Client: The target is a Corallococcus protein annotated as "thioesterase putative domain-containing protein".

Target sequence: MSLHLDEEQGAVLARLARELHERIPMTKFLGIHFVEFEPGRIVIEAPLGPSLNHRGTAFGPGVFTSAGLAPWLLLVRAAWAERLSVQILLRRCEFAIHRPITCDYRARCGALPTLDADMLRQGGKVRLTATSQVFIDDGAPAATYTAHFTLLGQPAASGAGEGDLALPFPEAWRT

Starting minibinder: SKEAYLKAKKKFLKEKEKFLKAQAAWKAAGKGEDKKIDKAYKEAKKLFMRAFLKYIDEYEKQPGAGGIDELILLVLNILDS

Co-folded model of the target and the binder:
């Protein structure tokens, strides 16, 4: 659980993680949980145990999955903040481990380029790049993941009777 | 029960309205510069989030209820606004 969260916000983020785990079972297996889930800033944490290799460090593909999830989540959160419905397609990525991951670790992703919301609302296509960094301490990143996405804009479904909880992008979470 | 769900939904919407008023006052007062207003904001936030957690517990019990991720994202947007 995040050291920065109050009890109620922690409970809400735990419920969101449960939804993530149901939709993407690998995230449950890896034990991924949210530390921050804000527009322009995603921090997730993964315990070492589910990724443990025979040397007592994290198995590379486990770290790859966690590190790659962070930039995708950043796009989901950013799209939601703009009330955009998008399909998020990973086209290419680069992943580097710089030093062994020997404990629970955090993947941080931020510094997103401004989304061209007008293009996306018109059903257009946007390409962008996001980089996450993996940390095991206060030092330099232990790993770096760069993701190259294509976003396909989708017109939001309009509700005839404007419900007080009507939401514009249910499909983004599913992809 | 449906009665418990409707009660929880009503409470959630009431606490949302109270939170939005407290948040507006908090922003106008310089976000923490007035200690009395900041304390009221934090209390309203706590009550709003508690009502939301109860609401989604009851929502999930309803026949045909969908997932709660969209509801959570809505609340997170409100908190960040």
């Amino acid at each position: 659980m995040s050291l920065h969260l109050d009890e109620e916000q922690g409970a809400v983020l735990a419920r969101l993680a449960r939804e993530l785990h149901e939709r993407i079972p690998m995230t449950k297996f890896l034990g991924i949980h949210f530390v921050e889930f804000e527009p322009g800033r995603i921090v997730i944490e993964a315990p070492l145990g589910p990724s443990l290799n025979h040397r007592g460090t994290a198995f590379g593909p486990g770290v790859f999955t966690s590190a790659g999830l962070a930039p995708w989540l950043l796009l989901v959160r950013a799209a939601w903040a703009e009330r955009l419905s998008v399909q998020i397609l990973l086209r290419r990525c680069e992943f580097a481990i710089h030093r062994p991951i020997t404990c629970d670790y955090r993947a941080r992703c931020g510094a997103l380029p401004t989304l061209d919301a007008d293009m996306l609302r018109q059903g257009g296509k946007v390409r962008l790049t996001a980089t996450s960094q993996v940390f095991i301490d206060d030092g330099a990143p232990a790993a770096t993941y760069t993701a190259h996405f294509t976003l396909l804009g989708q017109p939001a479904a309009s509700g005839a009777g404007e419900g007080d909880l009507a939401l514009p992008f249910p499909e983004a979470w599913r992809t | 029960s449906k009665e418990a769900y409707l009660k929880a939904k009503k409470k959630f919407l009431k606490e949302k309205e109270k939170f939005l008023k407290a948040q507006a006052a908090w922003k106008a007062a310089g976000k923490g510069e007035d200690k009395k207003i900041d304390k009221a904001y934090k209390e309203a936030k706590k009550l709003f989030m508690r009502a939301f957690l109860k609401y989604i517990d009851e929502y999930e019990k309803q026949p045909g209820a969908g997932g709660i991720d969209e509801l959570i994202l809505l609340v997170l947007n409100i908190l960040d606004s």

Consultant: All structures and outcomes here are computed predictions, and none has been confirmed by experiment.

Client: With the starting binder as the template, what does p.Ile56Glu do in helix 2?

Consultant: Predicted affinity is far lower. Ile56 rests against target Arg15, and with glutamate the model finds no reliable binding arrangement. Opposite charge apparently cannot replace that nonpolar contact in this template.

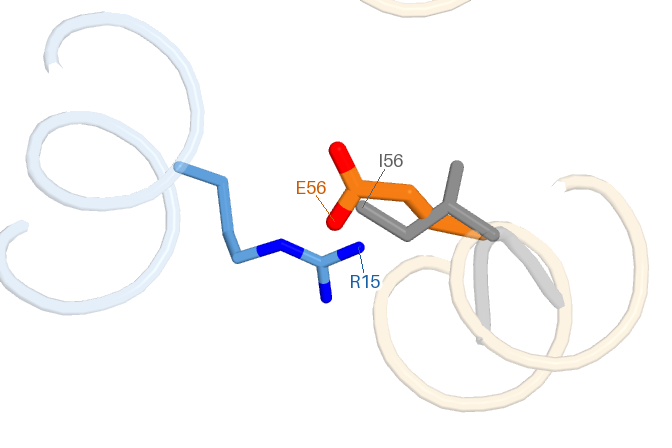
The p.Ile56Glu variant is overlaid on the template's pose near target Arg15, with the old side chain gray, the new one orange and target residues blue. In every panel, a dashed line is a polar contact in that particular model; the description keeps to bonds found in a majority of the models.

Client: What about p.Leu53Ile/p.Leu71Gly, in helices 2 and 3?

Consultant: It ranks far worse, with no dependable placement. Leu53 covers target Ala11 and Val12, while binder Leu71 has no lasting target contact. Isoleucine's branching may fit poorly, or glycine may destabilize helix 3.

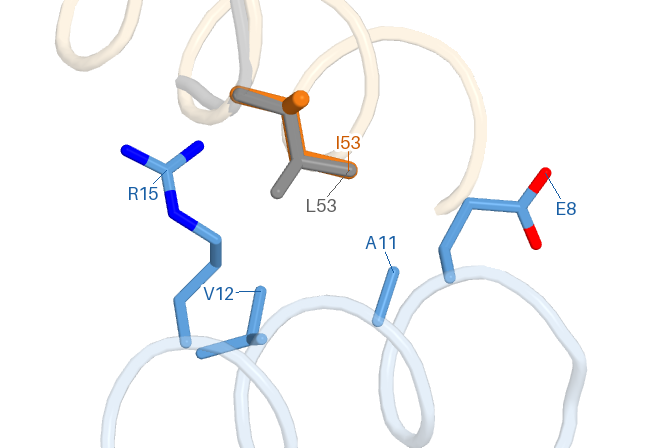
The p.Leu53Ile mutation is overlaid on the template's pose beside target Glu8, Ala11, Val12 and Arg15.

Client: And p.Ile68Arg, in helix 3?

Consultant: By the model, it is much less likely to bind. Ile68 lies against target Arg15 and Glu19, with a backbone hydrogen bond to the latter. The variant's position is uncertain; a long, positive side chain may be unwelcome beside target Arg15.

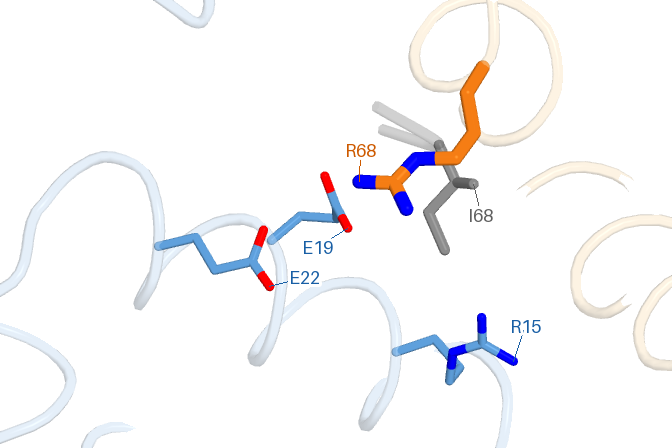
Target Arg15, Glu19 and Glu22 appear with p.Ile68Arg, superimposed on the template's pose.

Client: How does p.Glu60Tyr fare, in helix 2?

Consultant: It comes out far behind in the prediction and cannot be placed reliably. Glu60 forms a salt bridge with target Arg15 but sits near negative target Glu19. Losing the bridge may cost more than easing the repulsion saves.

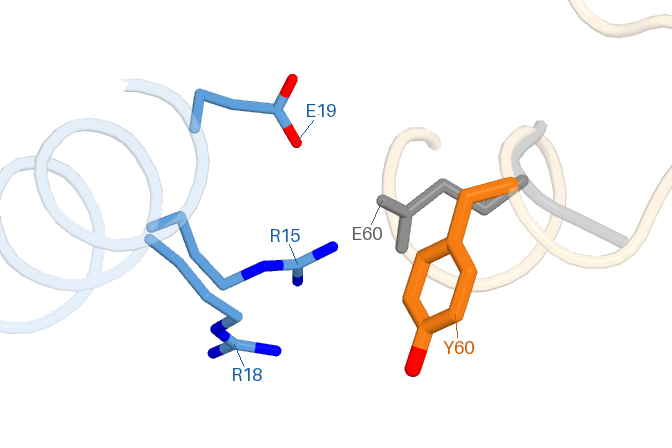
The p.Glu60Tyr variant is laid over the template's pose near target Arg15, Arg18 and Glu19.

Client: What happens with p.Phe12Met/p.Lys46Arg?

Consultant: The pair is predicted to impair binding severely, leaving no convincing complex. Binder Phe12, in helix 1, has no persistent target contact, while Lys46, in helix 2, leans on target Glu8. Arginine keeps the charge, so the contacts offer no clear explanation.

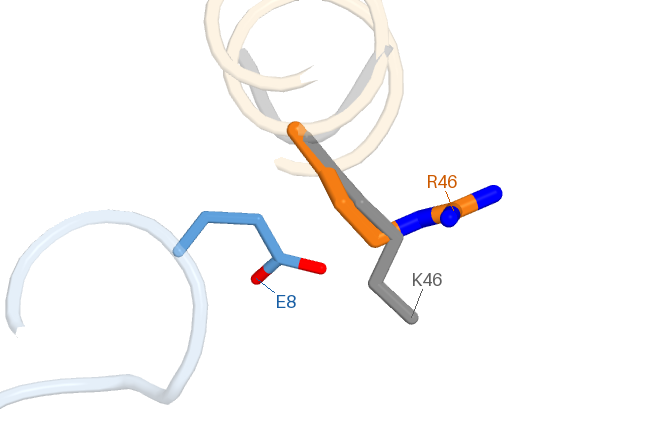
Target Glu8 is drawn beside p.Lys46Arg, overlaid on the template's pose.

Client: How about p.Leu53Tyr/p.Leu76Ser?

Consultant: The model makes binding far less likely and settles on no clear position. Leu53, in helix 2, sits over target Ala11 and Val12, and binder Leu76, in helix 3, meets target Phe37. Tyrosine may be too bulky for the first site, or serine too small and polar for the second.

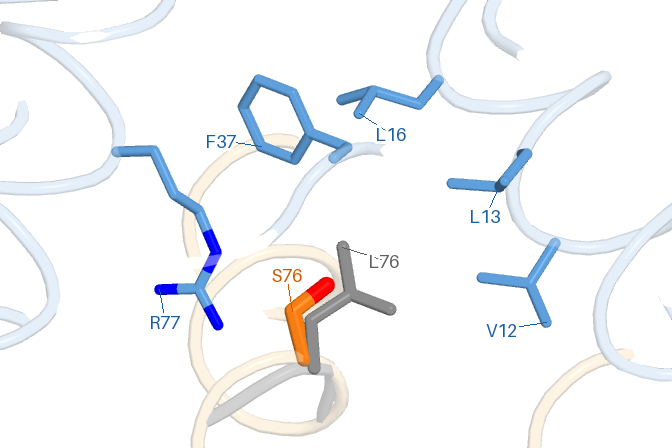
The p.Leu76Ser mutation is overlaid on the template's pose among target Val12, Leu13, Leu16, Phe37 and Arg77.

Client: And p.Asp57Glu/p.Asn77Tyr?

Consultant: This variant falls far behind in the prediction, without a trustworthy pose. Asp57, in helix 2, makes a salt bridge with target Arg15. Binder Asn77, in helix 3, rests on target Trp80 and hydrogen-bonds to its backbone and to target Arg77. Polar contacts need precise geometry, so either larger side chain could be responsible.

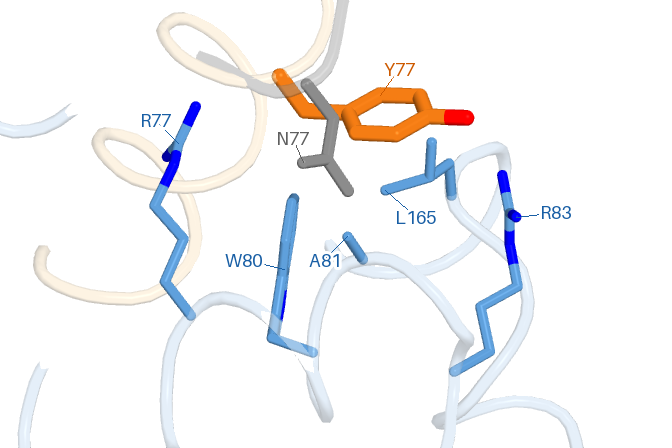
The p.Asn77Tyr mutation appears with target Arg77, Trp80, Ala81, Arg83 and Leu165.

Client: Where does p.Glu60Ala rank?

Consultant: Far worse than the template, with no settled binding mode. Small alanine and bulky tyrosine both give up the salt bridge to target Arg15, which suggests that the missing carboxylate matters more than size.

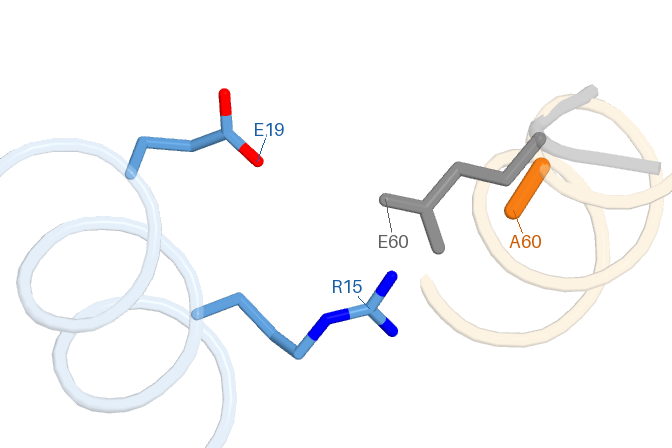
The p.Glu60Ala variant is superimposed on the template's pose with target Arg15 and Glu19.

Client: What about p.Leu13Arg/p.Phe52Leu?

Consultant: Predicted affinity is much lower, and the binder's placement is unclear. Phe52, in helix 2, touches target Val12; binder Leu13, in helix 1, has no regular target partner. Leucine may cover the valine less well, or arginine may disturb the binder's fold.

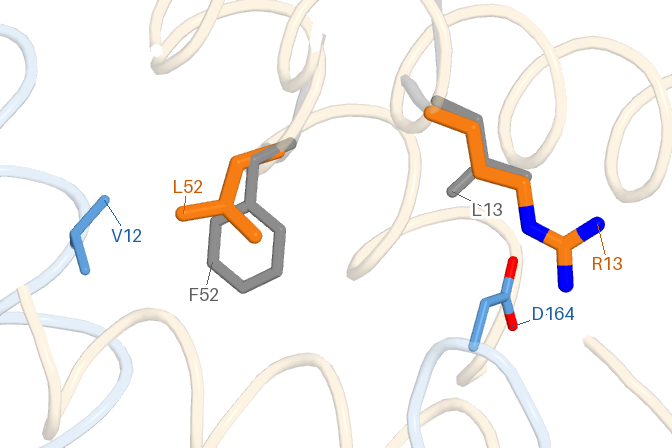
Both mutations of p.Leu13Arg/p.Phe52Leu are overlaid on the template's pose, with target Val12 and Asp164.

Client: What does p.Asp69Phe/p.Asp80Tyr do, in helix 3?

Consultant: Predicted affinity is far higher, and this becomes the template. Asp69 has a salt bridge to target Arg23 but presses against like-charged target Glu19. Phe69 instead nestles among target Leu16, Glu19, Leu20 and Arg23, where the leucines and the charged residues' carbon stems plausibly suit a ring.

Binder Asp80 pairs with target Arg77, close to negative target Glu38. Tyr80 drops that bridge, keeps contact with target Pro39, lies against target Glu38 and hydrogen-bonds to target Gln9. The binder shifts, its Lys45 also bonding to target Gln9 and its Asn77 touching target Ala81. This comparison cannot divide the credit between the mutations.

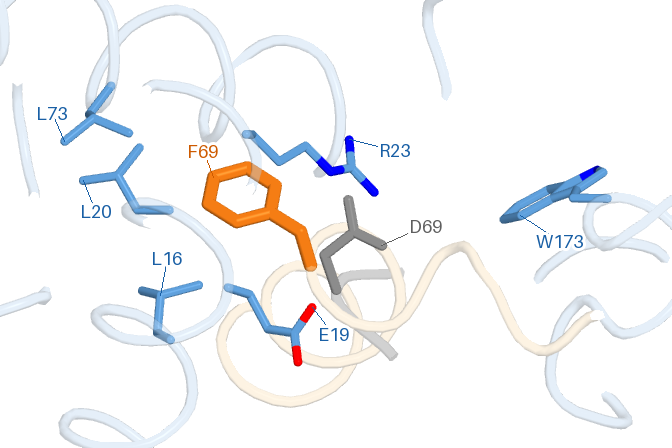
The p.Asp69Phe mutation is shown among target Leu16, Glu19, Leu20, Arg23, Leu73 and Trp173.

Client: How about p.Lys2Leu, in helix 1?

Consultant: It ranks about the same, so the template stays. Neither side chain engages the target consistently. The hydrogen bond from binder Lys45 to target Gln9 disappears, apparently at little cost.

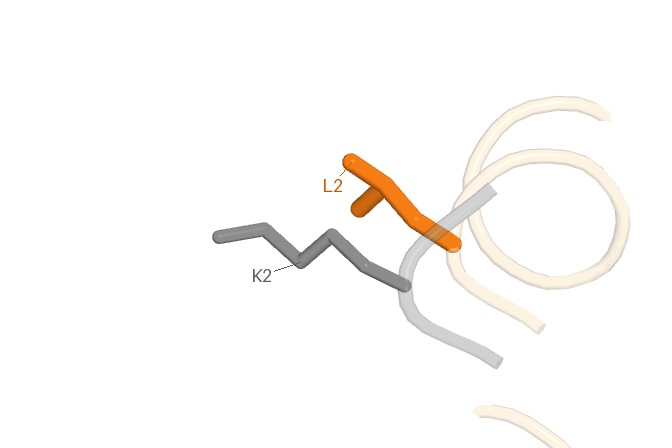
The p.Lys2Leu mutation is shown with no target residue near enough to draw.

Client: And p.Met49Trp/p.Leu73Ala?

Consultant: Binding is much less likely by the model, which gives no reliable complex. Met49, in helix 2, fits against target Glu8 and Val12, and binder Leu73, in helix 3, against target Phe37 and Trp80. Tryptophan may crowd the first site, alanine may leave a gap at the second, or both.

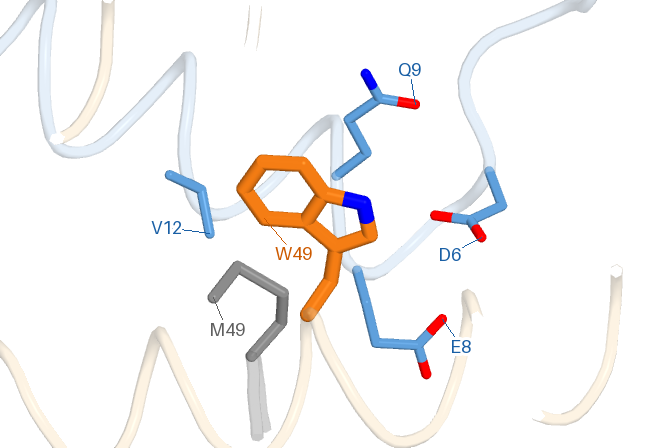
Target Asp6, Glu8, Gln9 and Val12 are drawn around p.Met49Trp.

Client: What comes of p.Val75Tyr, in helix 3?

Consultant: It ranks far worse. Val75 has no sustained target contact, and tyrosine reaches target Val12. However, binder Leu76 leaves target Leu13, and binder Lys45 loses its bond to target Gln9. The ring may disrupt neighbouring packing, though these contacts alone do not explain so large a drop.

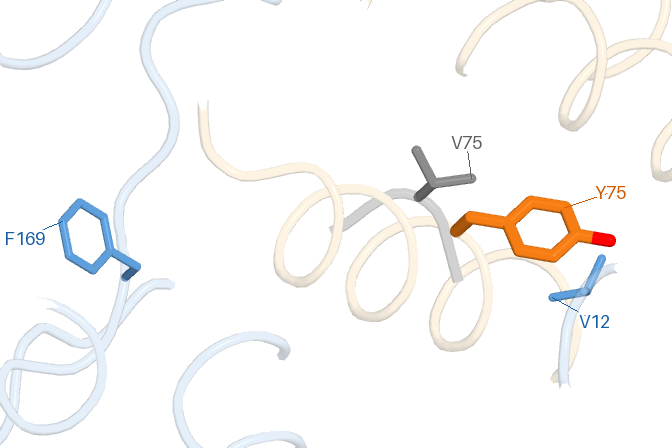
The p.Val75Tyr mutation appears beside target Val12 and Phe169.

Client: How does p.Leu74Asp/p.Tyr80Asp compare, in the same helix?

Consultant: It comes out ahead in the prediction and becomes the template. Leu74 lies against target Trp80, Phe169, Pro170 and Trp173. Asp74 still touches that Trp80, adding a hydrogen bond to it and a salt bridge to target Arg83. The restored binder Asp80 trades tyrosine's contacts for the bridge to target Arg77, despite nearby target Glu38.

As the pose shifts, binder Asn77 leaves target Ala81 and regains its packing and backbone bond with target Trp80, while binder Lys45 and Leu76 lose target Gln9 and Leu13, respectively. Polar partners may suit this patch. Tyr80 is dispensable here, hinting that Phe69 drives the earlier gain.

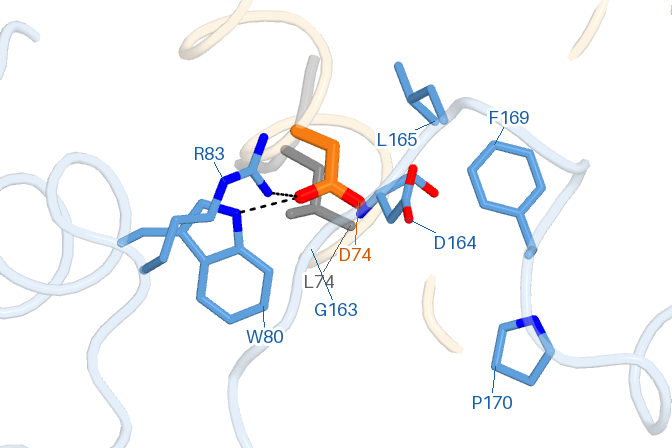
The p.Leu74Asp mutation is shown with target residues including Trp80, Arg83, Phe169 and Pro170.

Client: What about p.Met49Leu?

Consultant: It is predicted to improve binding and is carried forward into the template. Leucine touches target Glu8, Gln9 and Val12, just as methionine does, while binder Lys45 gains a salt bridge to target Asp6 and a hydrogen bond to target Gln9. The less flexible leucine may seat helix 2 better.

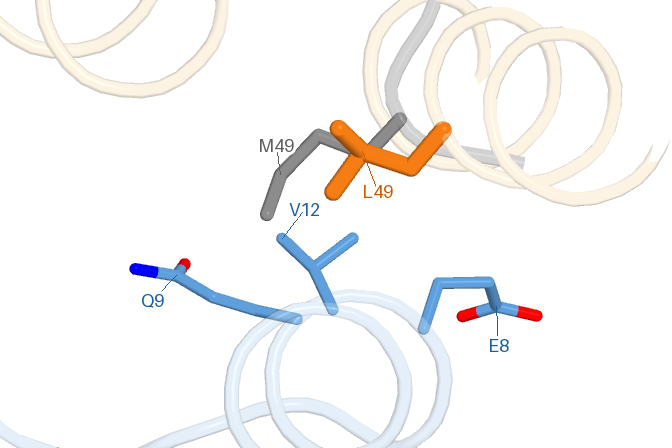
Target Glu8, Gln9 and Val12 appear beside p.Met49Leu.

Client: And p.Phe69Leu/p.Ile72Val, in helix 3?

Consultant: Predicted affinity is lower. Leu69 keeps target Glu19 and Arg23 and picks up target Leu165, but no longer reaches target Leu16 or Leu20. Val72 keeps target Leu16 but loses target Arg15. Binder Glu70 also loses its bridge to target Arg23, and binder Phe52 replaces Leu49 against target Val12. The smaller pair probably underfills this patch.

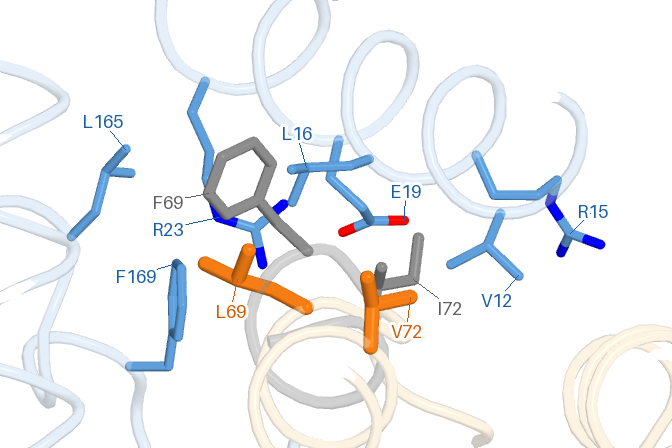
The p.Phe69Leu/p.Ile72Val pair is drawn with target Val12, Arg15, Leu16, Glu19, Arg23, Leu165 and Phe169.

Client: What does p.Arg50Asn/p.Ile72Asp do?

Consultant: It lands far behind in the prediction, with no credible placement. Arg50, in helix 2, lies along target Glu8 and forms a salt bridge with it, while Ile72 covers target Arg15 and Leu16. Removing the bridge or putting a charge against leucine could each be costly.

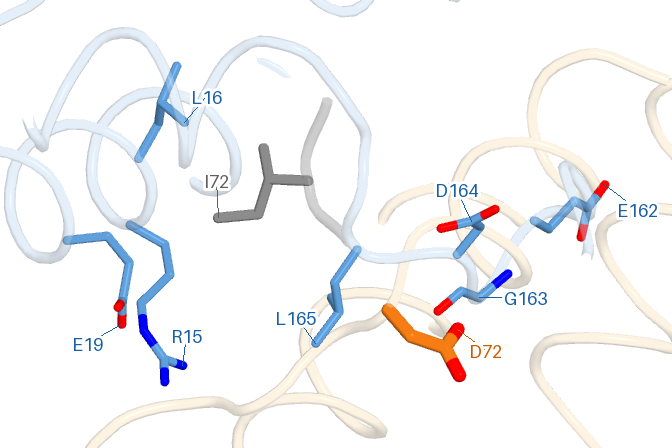
The p.Ile72Asp mutation is overlaid on the template's pose near target residues including Arg15, Leu16 and Glu19.

Client: How does p.Ile56Glu fare on the current template?

Consultant: Predicted affinity is essentially unchanged, and the template keeps isoleucine. Glu56 exchanges packing against target Arg15 for salt bridges to target Arg15 and Arg18, though it nears negative target Glu19. Binder Glu60 and Ile68 lose their contacts with target Arg15 as binder Leu53 engages it, and binder Phe52 takes over target Val12 from Leu49. Gains and losses seem to cancel. The same mutation ranks far worse on the starting binder, so the intervening changes may make the interface more tolerant.

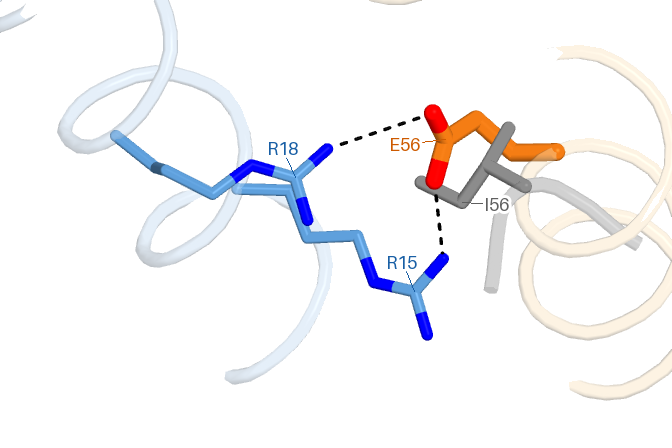
The p.Ile56Glu mutation is shown with target Arg15 and Arg18.

Client: Which design ranks best overall?

Consultant: The one carrying p.Met49Leu/p.Asp69Phe/p.Leu74Asp, which ranks far better than the start and has a confidently predicted interface.

Its sequence is: SKEAYLKAKKKFLKEKEKFLKAQAAWKAAGKGEDKKIDKAYKEAKKLFLRAFLKYIDEYEKQPGAGGIFELILDVLNILDS

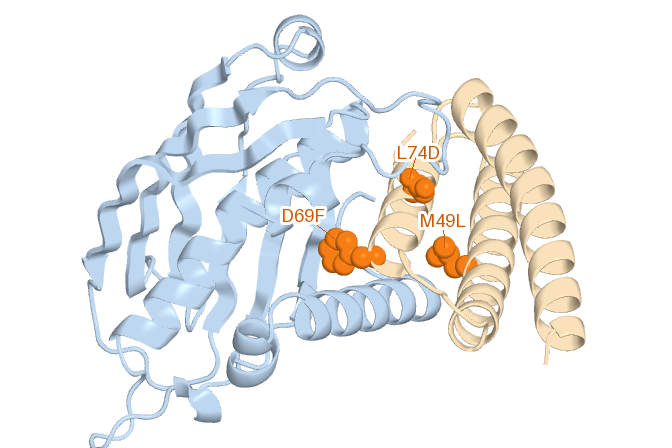
The whole final complex shows the target in pale blue and the binder in pale orange, with side chains that differ from the start as orange spheres.

Client: So what does this target want from a binder?

Consultant: The predictions favor nonpolar contacts on helices 2 and 3, bordered by matching charges. Helix 3 supplies aromatic Phe69 for target Leu16 and Leu20, Ile72 for target Arg15 and Leu16, and Leu73 and Leu76 for target Phe37. Its small polar Asp74 and Asn77 hydrogen-bond to target Trp80, and its Glu70 pairs with target Arg23.

On helix 2, they favor leucines at 49 and 53 over target Val12, positive Lys45 and Arg50 facing target Asp6 and Glu8, and acidic Asp57 and Glu60 around target Arg15, which binder Ile56 and Ile68 flank.

They argue against alanine or tyrosine at binder position 60, arginine at 68 and tyrosine at 75, while glutamate at 56 is neutral at best. Shrinking 69, 72 or 73, making 72 or 76 polar, and adding a large ring at 49, 53 or 77 also look unfavorable, though that evidence comes only from paired mutations.